# Nanobody variants against a DUF7674 domain-containing protein

The nanobody covers a mostly helical surface of its target, a DUF7674 domain-containing protein, where polar and charged residues border a hydrophobic patch. All structures and binding changes here are computed from modelled interfaces, not measured.

Target sequence: MSAWRRKAIEAAPELSQTIQRSCSAMAAWIELRFSFKQAVKRGDMQQSRRILDYARYCLAAPSAEINTAVVFGFIEHLAEDDVVRSQLPKLISARELKDWRTIMLNHAGEEEIEKLEAALRLK

Starting nanobody: QVQLVESGGGLVQAGGSLRLSCAASGFTSDDYNVAWFRRAPGKEREFVAAITIADGTAFYTDSVKGRFTISRDHAKNTVSLQMNSLRPEDTAVYYCAALIPRKSGGNVALYMYWGQGTRVTVSA

Co-folded model of the target and the binder:
Amino acid sequence: MSAWRRKAIEAAPELSQTIQRSCSAMAAWIELRFSFKQAVKRGDMQQSRRILDYARYCLAAPSAEINTAVVFGFIEHLAEDDVVRSQLPKLISARELKDWRTIMLNHAGEEEIEKLEAALRLK
Amino acid sequence: QVQLVESGGGLVQAGGSLRLSCAASGFTSDDYNVAWFRRAPGKEREFVAAITIADGTAFYTDSVKGRFTISRDHAKNTVSLQMNSLRPEDTAVYYCAALIPRKSGGNVALYMYWGQGTRVTVSA
Repeated sequence: MSAWRRKAIEAAPELSQTIQRSCSAMAAWIELRFSFKQAVKRGDMQQSRRILDYARYCLAAPSAEINTAVVFGFIEHLAEDDVVRSQLPKLISARELKDWRTIMLNHAGEEEIEKLEAALRLK
Repeated sequence: QVQLVESGGGLVQAGGSLRLSCAASGFTSDDYNVAWFRRAPGKEREFVAAITIADGTAFYTDSVKGRFTISRDHAKNTVSLQMNSLRPEDTAVYYCAALIPRKSGGNVALYMYWGQGTRVTVSA
């Protein structure tokens, strides 16, 4: 089992069989995005942080395939849901928002990202 | 300056084929990825396919797997999307995008560039 697949399962054990059957890192990240959204909405901060920490691992990886999968399958979508966006100040840093701003604008408006930036500055 | 220009869109009958091209300029290295996205009327932009420029590894969304092929021509700095067995539900504006993750210490800044889009219409 590849390292990215093993770490994905550690981050979201409830998706173990789905991740094991996934044909690519992108397919796995689409499933992890759904799991992350649901965890945030039910207030499961431990699960939310595990998935987000795995995303950070993927973003730092030397593999362009892994980077592409996490960016387009997950990071790009972080601020698109109103409920999830409201919880992001508990989950990401001001530096991370700055680093990820350009891609997050694909699915959230400039005004919504500016509100998020302001919320992180008050923390 | 990084620029992406799409071409190859048009009108085609169901079952037909089109080849889209994305001409990329202004990159200083192969440390970037190119993806195709599409936006149908009234829908969100959705991921279609991506390719790593350095080694040519390709990825596809499930609904296009087996029908679409993304490829690169390193010498011409182009990325192509060959679309076969087209269906009316493939009708959309298709965008290419480039992703450059810039790693510094423990942080990763993301730079993303978009083309203007090319329209694909698939008639029944």

Numbering is sequential along each chain and follows no antibody scheme. Initially, the binder's CDR3 loop lies across target Leu59, Val71, Phe72, Trp100 and Ile103, while CDR1 and CDR2 meet the helix around target Thr68. Each candidate carries mutations in the binder and is compared with its parent, the best design so far.

## 1. Position 108

Changing valine 108 to isoleucine appears to impair predicted binding. This CDR3 valine rests against target Leu59. The extra methylene may crowd that contact, but the variant cannot be placed reliably on the target, so the cause is uncertain. The parent is kept.

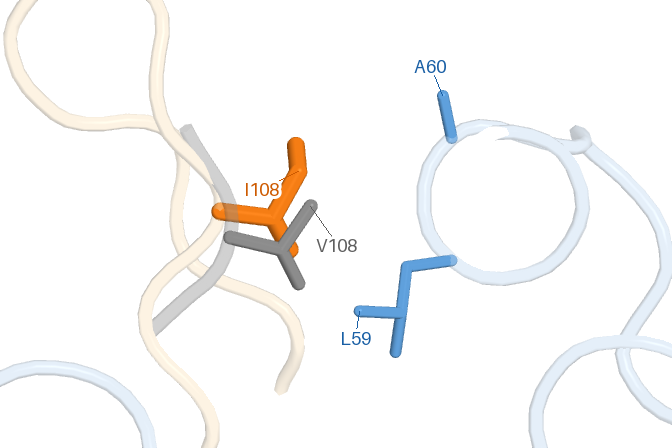
Valine 108 to isoleucine beside target Leu59 and Ala60, with the old side chain gray, the new one orange and target residues blue. Dashes in these pictures mark polar contacts in a single prediction; the text follows the consensus of the predictions, so the two can differ.

## 2. Positions 33 and 103

With asparagine 33 to lysine and lysine 103 to asparagine, modelled affinity probably sinks below that of the parent, which stays. In CDR1, Asn33 hydrogen-bonds to target Thr68. In CDR3, Lys103 touches target Ala60 and hydrogen-bonds to target Asn67 and the Ala61 backbone. A shorter side chain might not reach these partners, but no dependable pose shows which mutation matters.

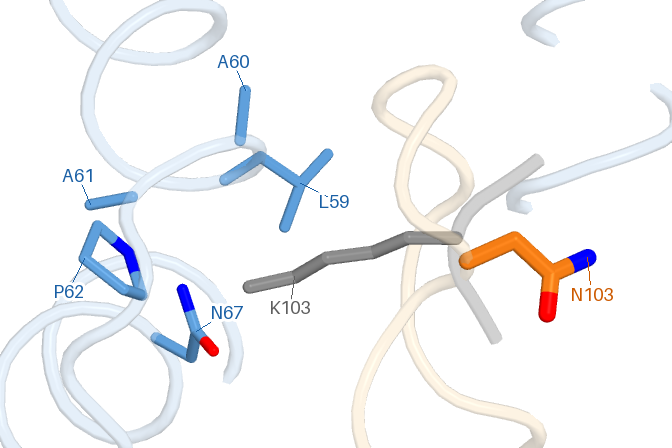
Lysine 103 to asparagine, overlaid on the parent's pose, near target Ala60, Ala61 and Asn67.

## 3. Positions 33 and 108

Predicted affinity after asparagine 33 to leucine and valine 108 to isoleucine stands below the parent's. Leucine cannot keep the side-chain hydrogen bond to target Thr68. However, the binding geometry is unresolved, and Ile108 is already unfavorable alone, so leucine's own effect is unknown. Neither is retained.

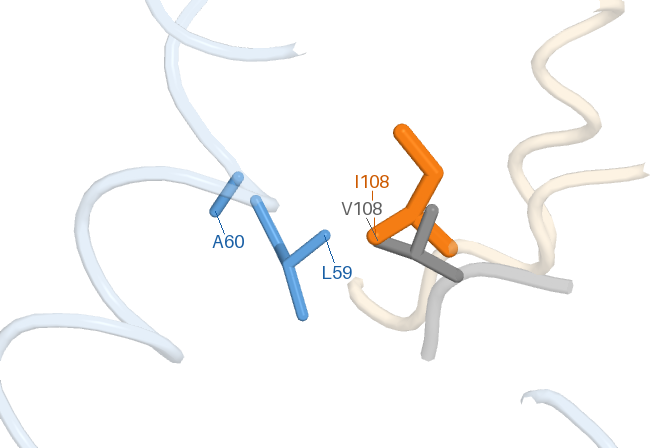
Valine 108 to isoleucine with target Leu59 and Ala60.

## 4. Positions 107 and 112

Changing asparagine 107 to serine and methionine 112 to leucine appears to have no effect on computed binding. In CDR3, Ser107 trades contact with target Arg95 for a hydrogen bond to target Asp99. Leu112, like methionine, lies against target Phe72 and Ile103, and binder Trp114 gains contact with that phenylalanine. The exchanges seem roughly equivalent, and the parent remains.

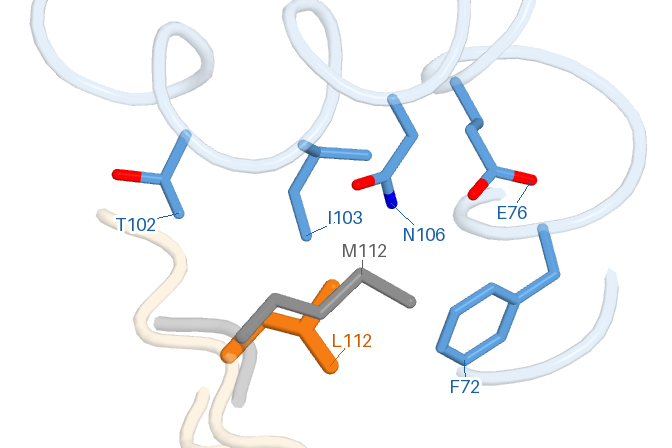
Methionine 112 to leucine near target Phe72 and Ile103.

## 5. Positions 103 and 110

The candidate with lysine 103 to glutamate and leucine 110 to methionine probably falls below the parent in predicted affinity, and is set aside. Glutamate cannot donate the hydrogen bonds that lysine makes. In CDR3, Leu110 nestles among target Val71, Trp100 and Ile103, where flexible methionine might fit less snugly. Without a trustworthy model of this complex, both explanations are tentative.

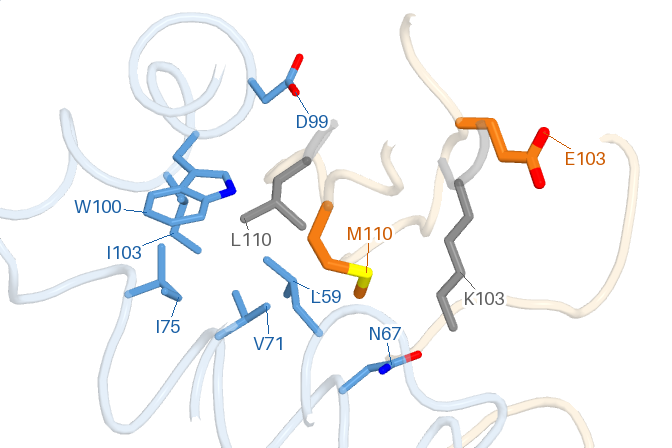
Leucine 110 to methionine and lysine 103 to glutamate, overlaid on the parent's pose, with target Asn67, Val71, Trp100 and Ile103.

## 6. Position 59

Computed affinity after phenylalanine 59 to lysine is lower than the parent's. The CDR2 ring lies against target Glu65 and Thr68. Lysine could in principle pair with the glutamate, yet the model settles on no clear binding arrangement, suggesting that broad ring packing matters more here than complementary charge. Phenylalanine stays.

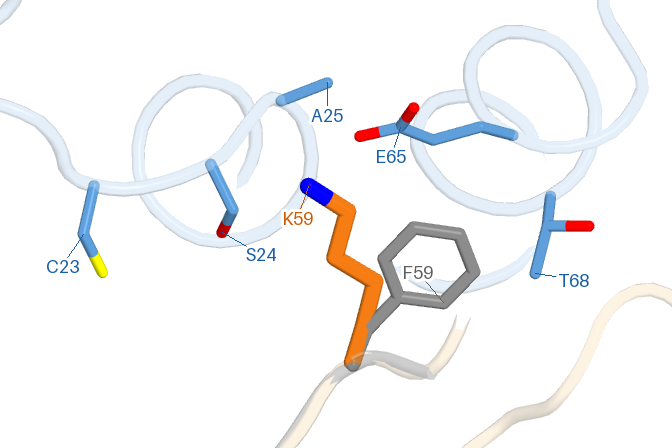
Phenylalanine 59 to lysine, superposed on the parent's pose, near target Glu65 and Thr68.

## 7. Positions 101 and 107

Changing proline 101 to isoleucine and asparagine 107 to arginine appears to improve predicted binding greatly. In CDR3, Ile101 keeps proline's contact with target Asn67. Arg107 still lies along target Arg95, despite their like charges, and adds a salt bridge to target Asp99.

Elsewhere, binder Asp62 meets target Cys23, binder Lys103 hydrogen-bonds to the target Leu59 backbone, and the binder Val108 backbone bonds to target Trp100. Removing proline's constraint may let the loop settle, and the bridge may help, but their contributions cannot be separated. This candidate becomes the parent.

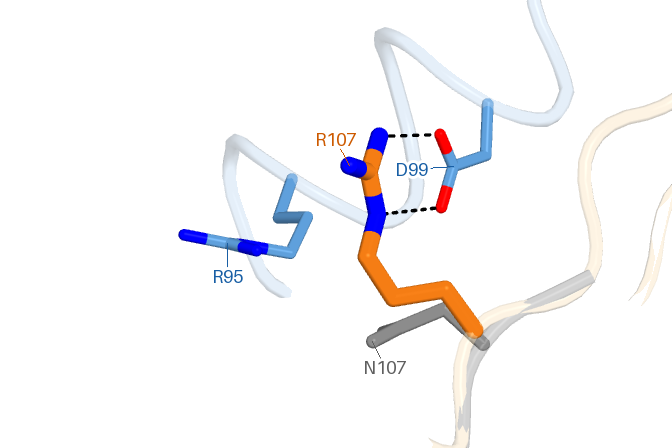
Asparagine 107 to arginine with target Arg95 and Asp99.

## 8. Positions 33 and 107

With asparagine 33 to lysine and arginine 107 to proline, modelled affinity probably sinks far below the parent's. Lys33 touches target Ala64 instead of bonding to target Thr68. Pro107 stays against target Arg95 but loses the salt bridge. The new charge in CDR1 or a stiffened CDR3 could also contribute, and both mutations are dropped.

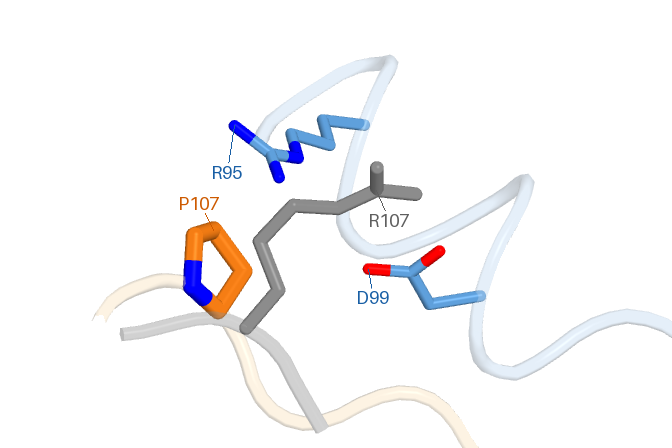
Arginine 107 to proline beside target Arg95 and Asp99.

## 9. Position 33

Predicted affinity after asparagine 33 to isoleucine stands above the parent's. The hydrogen bond to target Thr68 gives way to packing against target Ala64, and binder Glu44 gains a salt bridge to target Arg33. Lysine reaches the same alanine, so the benefit plausibly comes from covering its methyl group with a compact, uncharged side chain. Ile33 is carried forward.

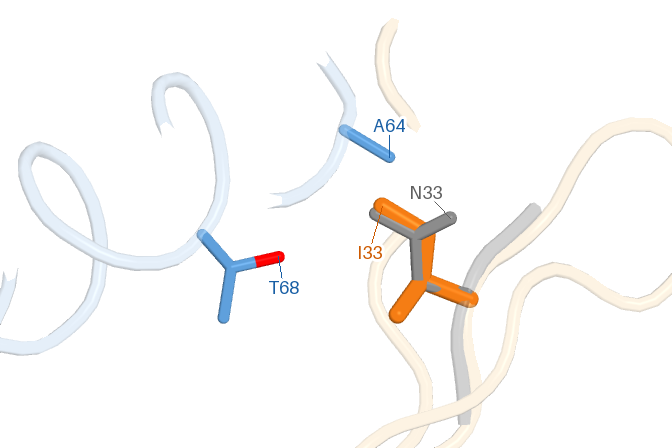
Asparagine 33 to isoleucine with target Ala64 and Thr68.

## 10. Positions 111 and 112

Changing tyrosine 111 to glutamate and methionine 112 to valine appears to improve computed binding. In CDR3, Tyr111 only grazes target Thr102 and Ile103, and Glu111 brushes just the threonine. Val112 keeps target Phe72 and Ile103 but no longer reaches target Glu76, while binder Leu110 loses target Ile103. These contacts do not explain the gain. Both mutations enter the parent.

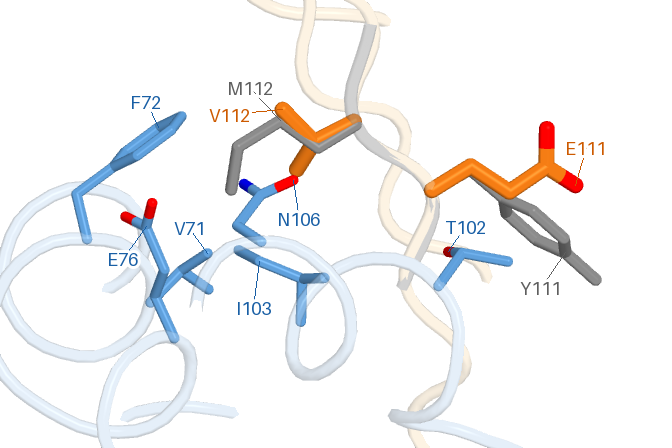
Methionine 112 to valine and tyrosine 111 to glutamate near target Phe72, Glu76, Thr102 and Ile103.

## 11. Positions 59 and 110

With phenylalanine 59 to histidine and leucine 110 to lysine, expected affinity probably drops far below that of the parent, which is kept. His59 hydrogen-bonds to target Glu65 and the Cys23 backbone, but leaves target Ala64 and Thr68.

Leu110 sits among target Leu59, Val71 and Trp100, its backbone bonded to target Asp99 and Thr102. Lys110 instead lies against target Phe72 and Ile103 and pairs with target Glu76. Binder Asp62, Lys103 and Val108 also lose contacts. The new polar bonds apparently cannot repay a shifted pose and the loss of a hydrophobic anchor.

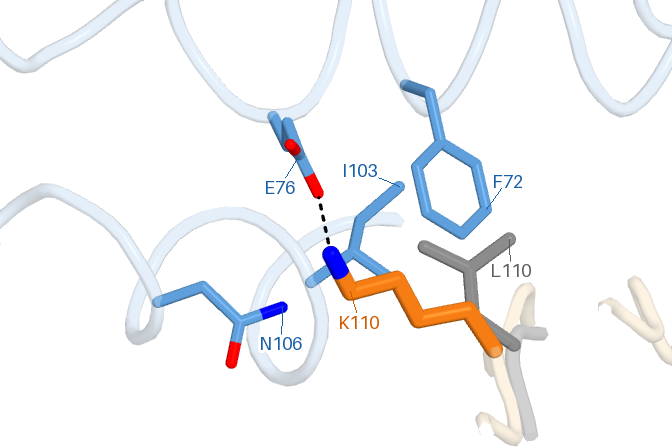
Leucine 110 to lysine, with the parent overlaid on the new pose, near target Phe72, Glu76 and Ile103.

## 12. Positions 29 and 103

Modelled affinity after serine 29 to threonine and lysine 103 to arginine stands level with the parent's. CDR1 position 29 makes no lasting target contact in either form. Arg103 keeps the bond to the target Leu59 backbone and exchanges contacts with target Ala60 and Ala61 for a hydrogen bond to target Asn67. Either long, basic donor seems adequate, and the parent is unchanged.

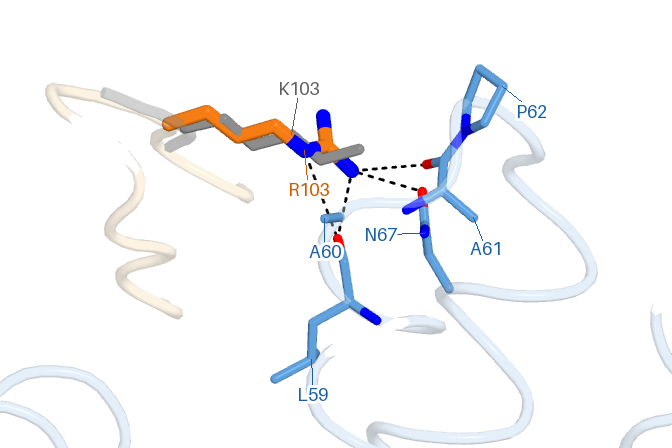
Lysine 103 to arginine with target Leu59, Ala60, Ala61 and Asn67.

## 13. Positions 97 and 107

Changing alanine 97 to aspartate and arginine 107 to tyrosine appears to leave predicted binding about the same. At the base of CDR3, Asp97 presses against target Phe72, which alanine only skims, while binder Trp114 loses that contact. Tyr107 lies along target Arg95 without a salt bridge, suggesting that the bridge is dispensable or its loss is offset. Neither mutation is adopted.

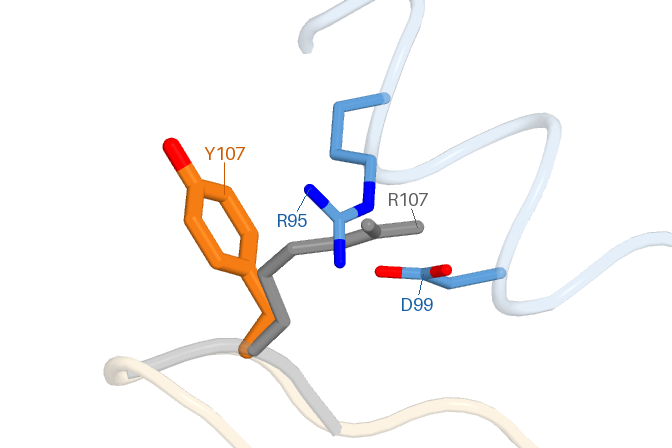
Arginine 107 to tyrosine beside target Arg95 and Asp99.

## 14. Positions 33 and 110

The candidate with isoleucine 33 to lysine and leucine 110 to tyrosine probably falls far below the parent in computed affinity. Its placement is too uncertain to assign contacts. Lysine would bring charge toward target Ala64, and tyrosine may be too bulky for the space among target Leu59, Val71 and Trp100. The parent stays.

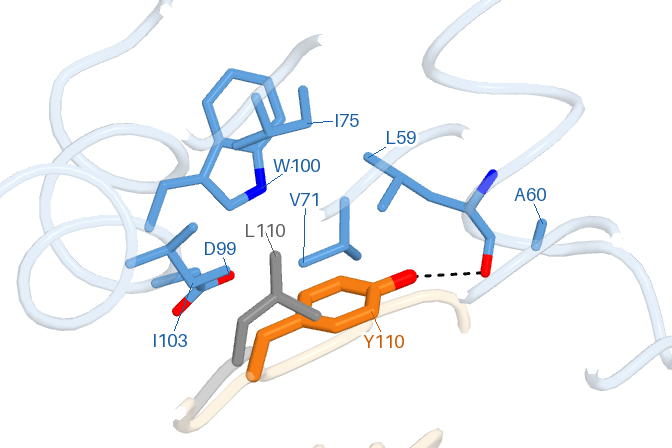
Leucine 110 to tyrosine with target Leu59, Val71 and Trp100.

## 15. Positions 59 and 112

Predicted affinity after phenylalanine 59 to glutamate and valine 112 to leucine stands far below the parent's. Glu59 gives up the ring's contacts, touches target Met26 and sits near the like charge of target Glu65. Binder Asp62 also loses target Cys23. Leu112 retains target Phe72 and Ile103, so repulsion and lost packing at position 59 are the likelier, though unproven, cause. Both mutations are discarded.

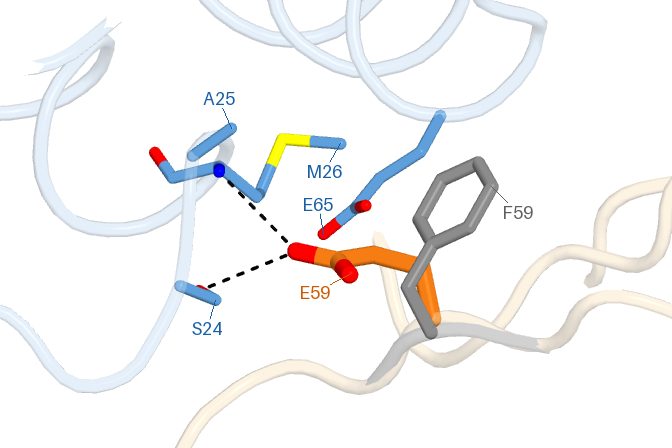
Phenylalanine 59 to glutamate, with the parent overlaid on the new pose, near target Met26 and Glu65.

## 16. Positions 99 and 107

Changing leucine 99 to isoleucine and arginine 107 to methionine appears to impair modelled binding. In CDR3, Leu99 spans target Val71 and Phe72, whereas isoleucine, branched nearer the backbone, reaches only the phenylalanine. Met107 keeps target Arg95 but cannot form the salt bridge. Either loss could matter, and the parent is retained.

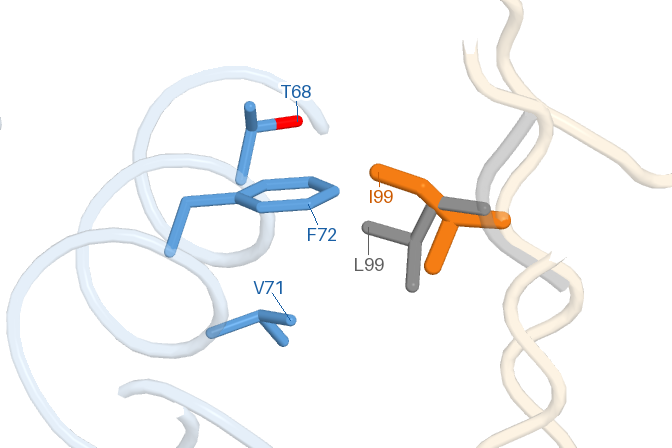
Leucine 99 to isoleucine near target Thr68, Val71 and Phe72.

## The resulting design and the target's preferences

Candidate 10 ranks highest, with predicted binding far better than the start's. It differs from the starting nanobody in carrying Ile33, Ile101, Arg107, Glu111 and Val112.

Final sequence: QVQLVESGGGLVQAGGSLRLSCAASGFTSDDYIVAWFRRAPGKEREFVAAITIADGTAFYTDSVKGRFTISRDHAKNTVSLQMNSLRPEDTAVYYCAALIIRKSGGRVALEVYWGQGTRVTVSA

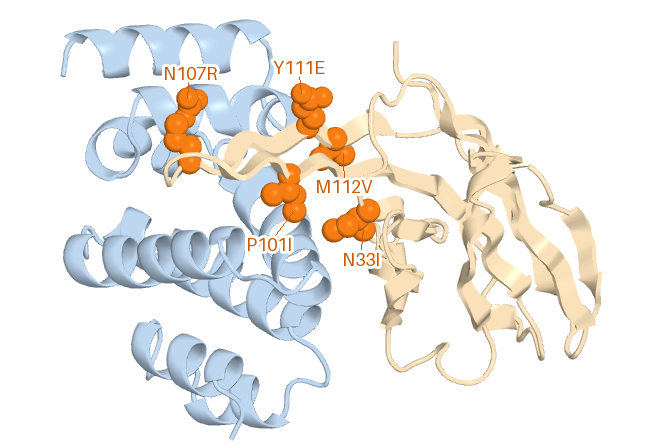
The whole final complex, with the target pale blue, the binder pale orange and side chains that differ from the start as orange spheres.

The predictions favor aliphatic CDR3 side chains over the hydrophobic patch. Leu110 fits among target Leu59, Val71 and Trp100, flanked by Val108 on target Leu59, Leu99 on target Val71 and Phe72, and Val112 on target Phe72 and Ile103. The binder's framework residues Phe37 and Trp114 also cover target Phe72. Near target Ala64, the preferred binder residues are isoleucine at 33 and phenylalanine at 59.

At the polar rim, the predictions favor a long, basic hydrogen-bond donor at binder position 103. Arginine at 107, reaching target Asp99, is favored together with isoleucine at 101, although tyrosine at 107 seems tolerated. Binder Glu111 and Val112 are likewise supported only as a pair.

The clearest things to avoid in the binder are isoleucine at 108 and lysine at 59, each disfavored alone. Paired mutations also argue, less directly, against lysine at 33, glutamate at 59, and methionine, lysine or tyrosine in place of Leu110.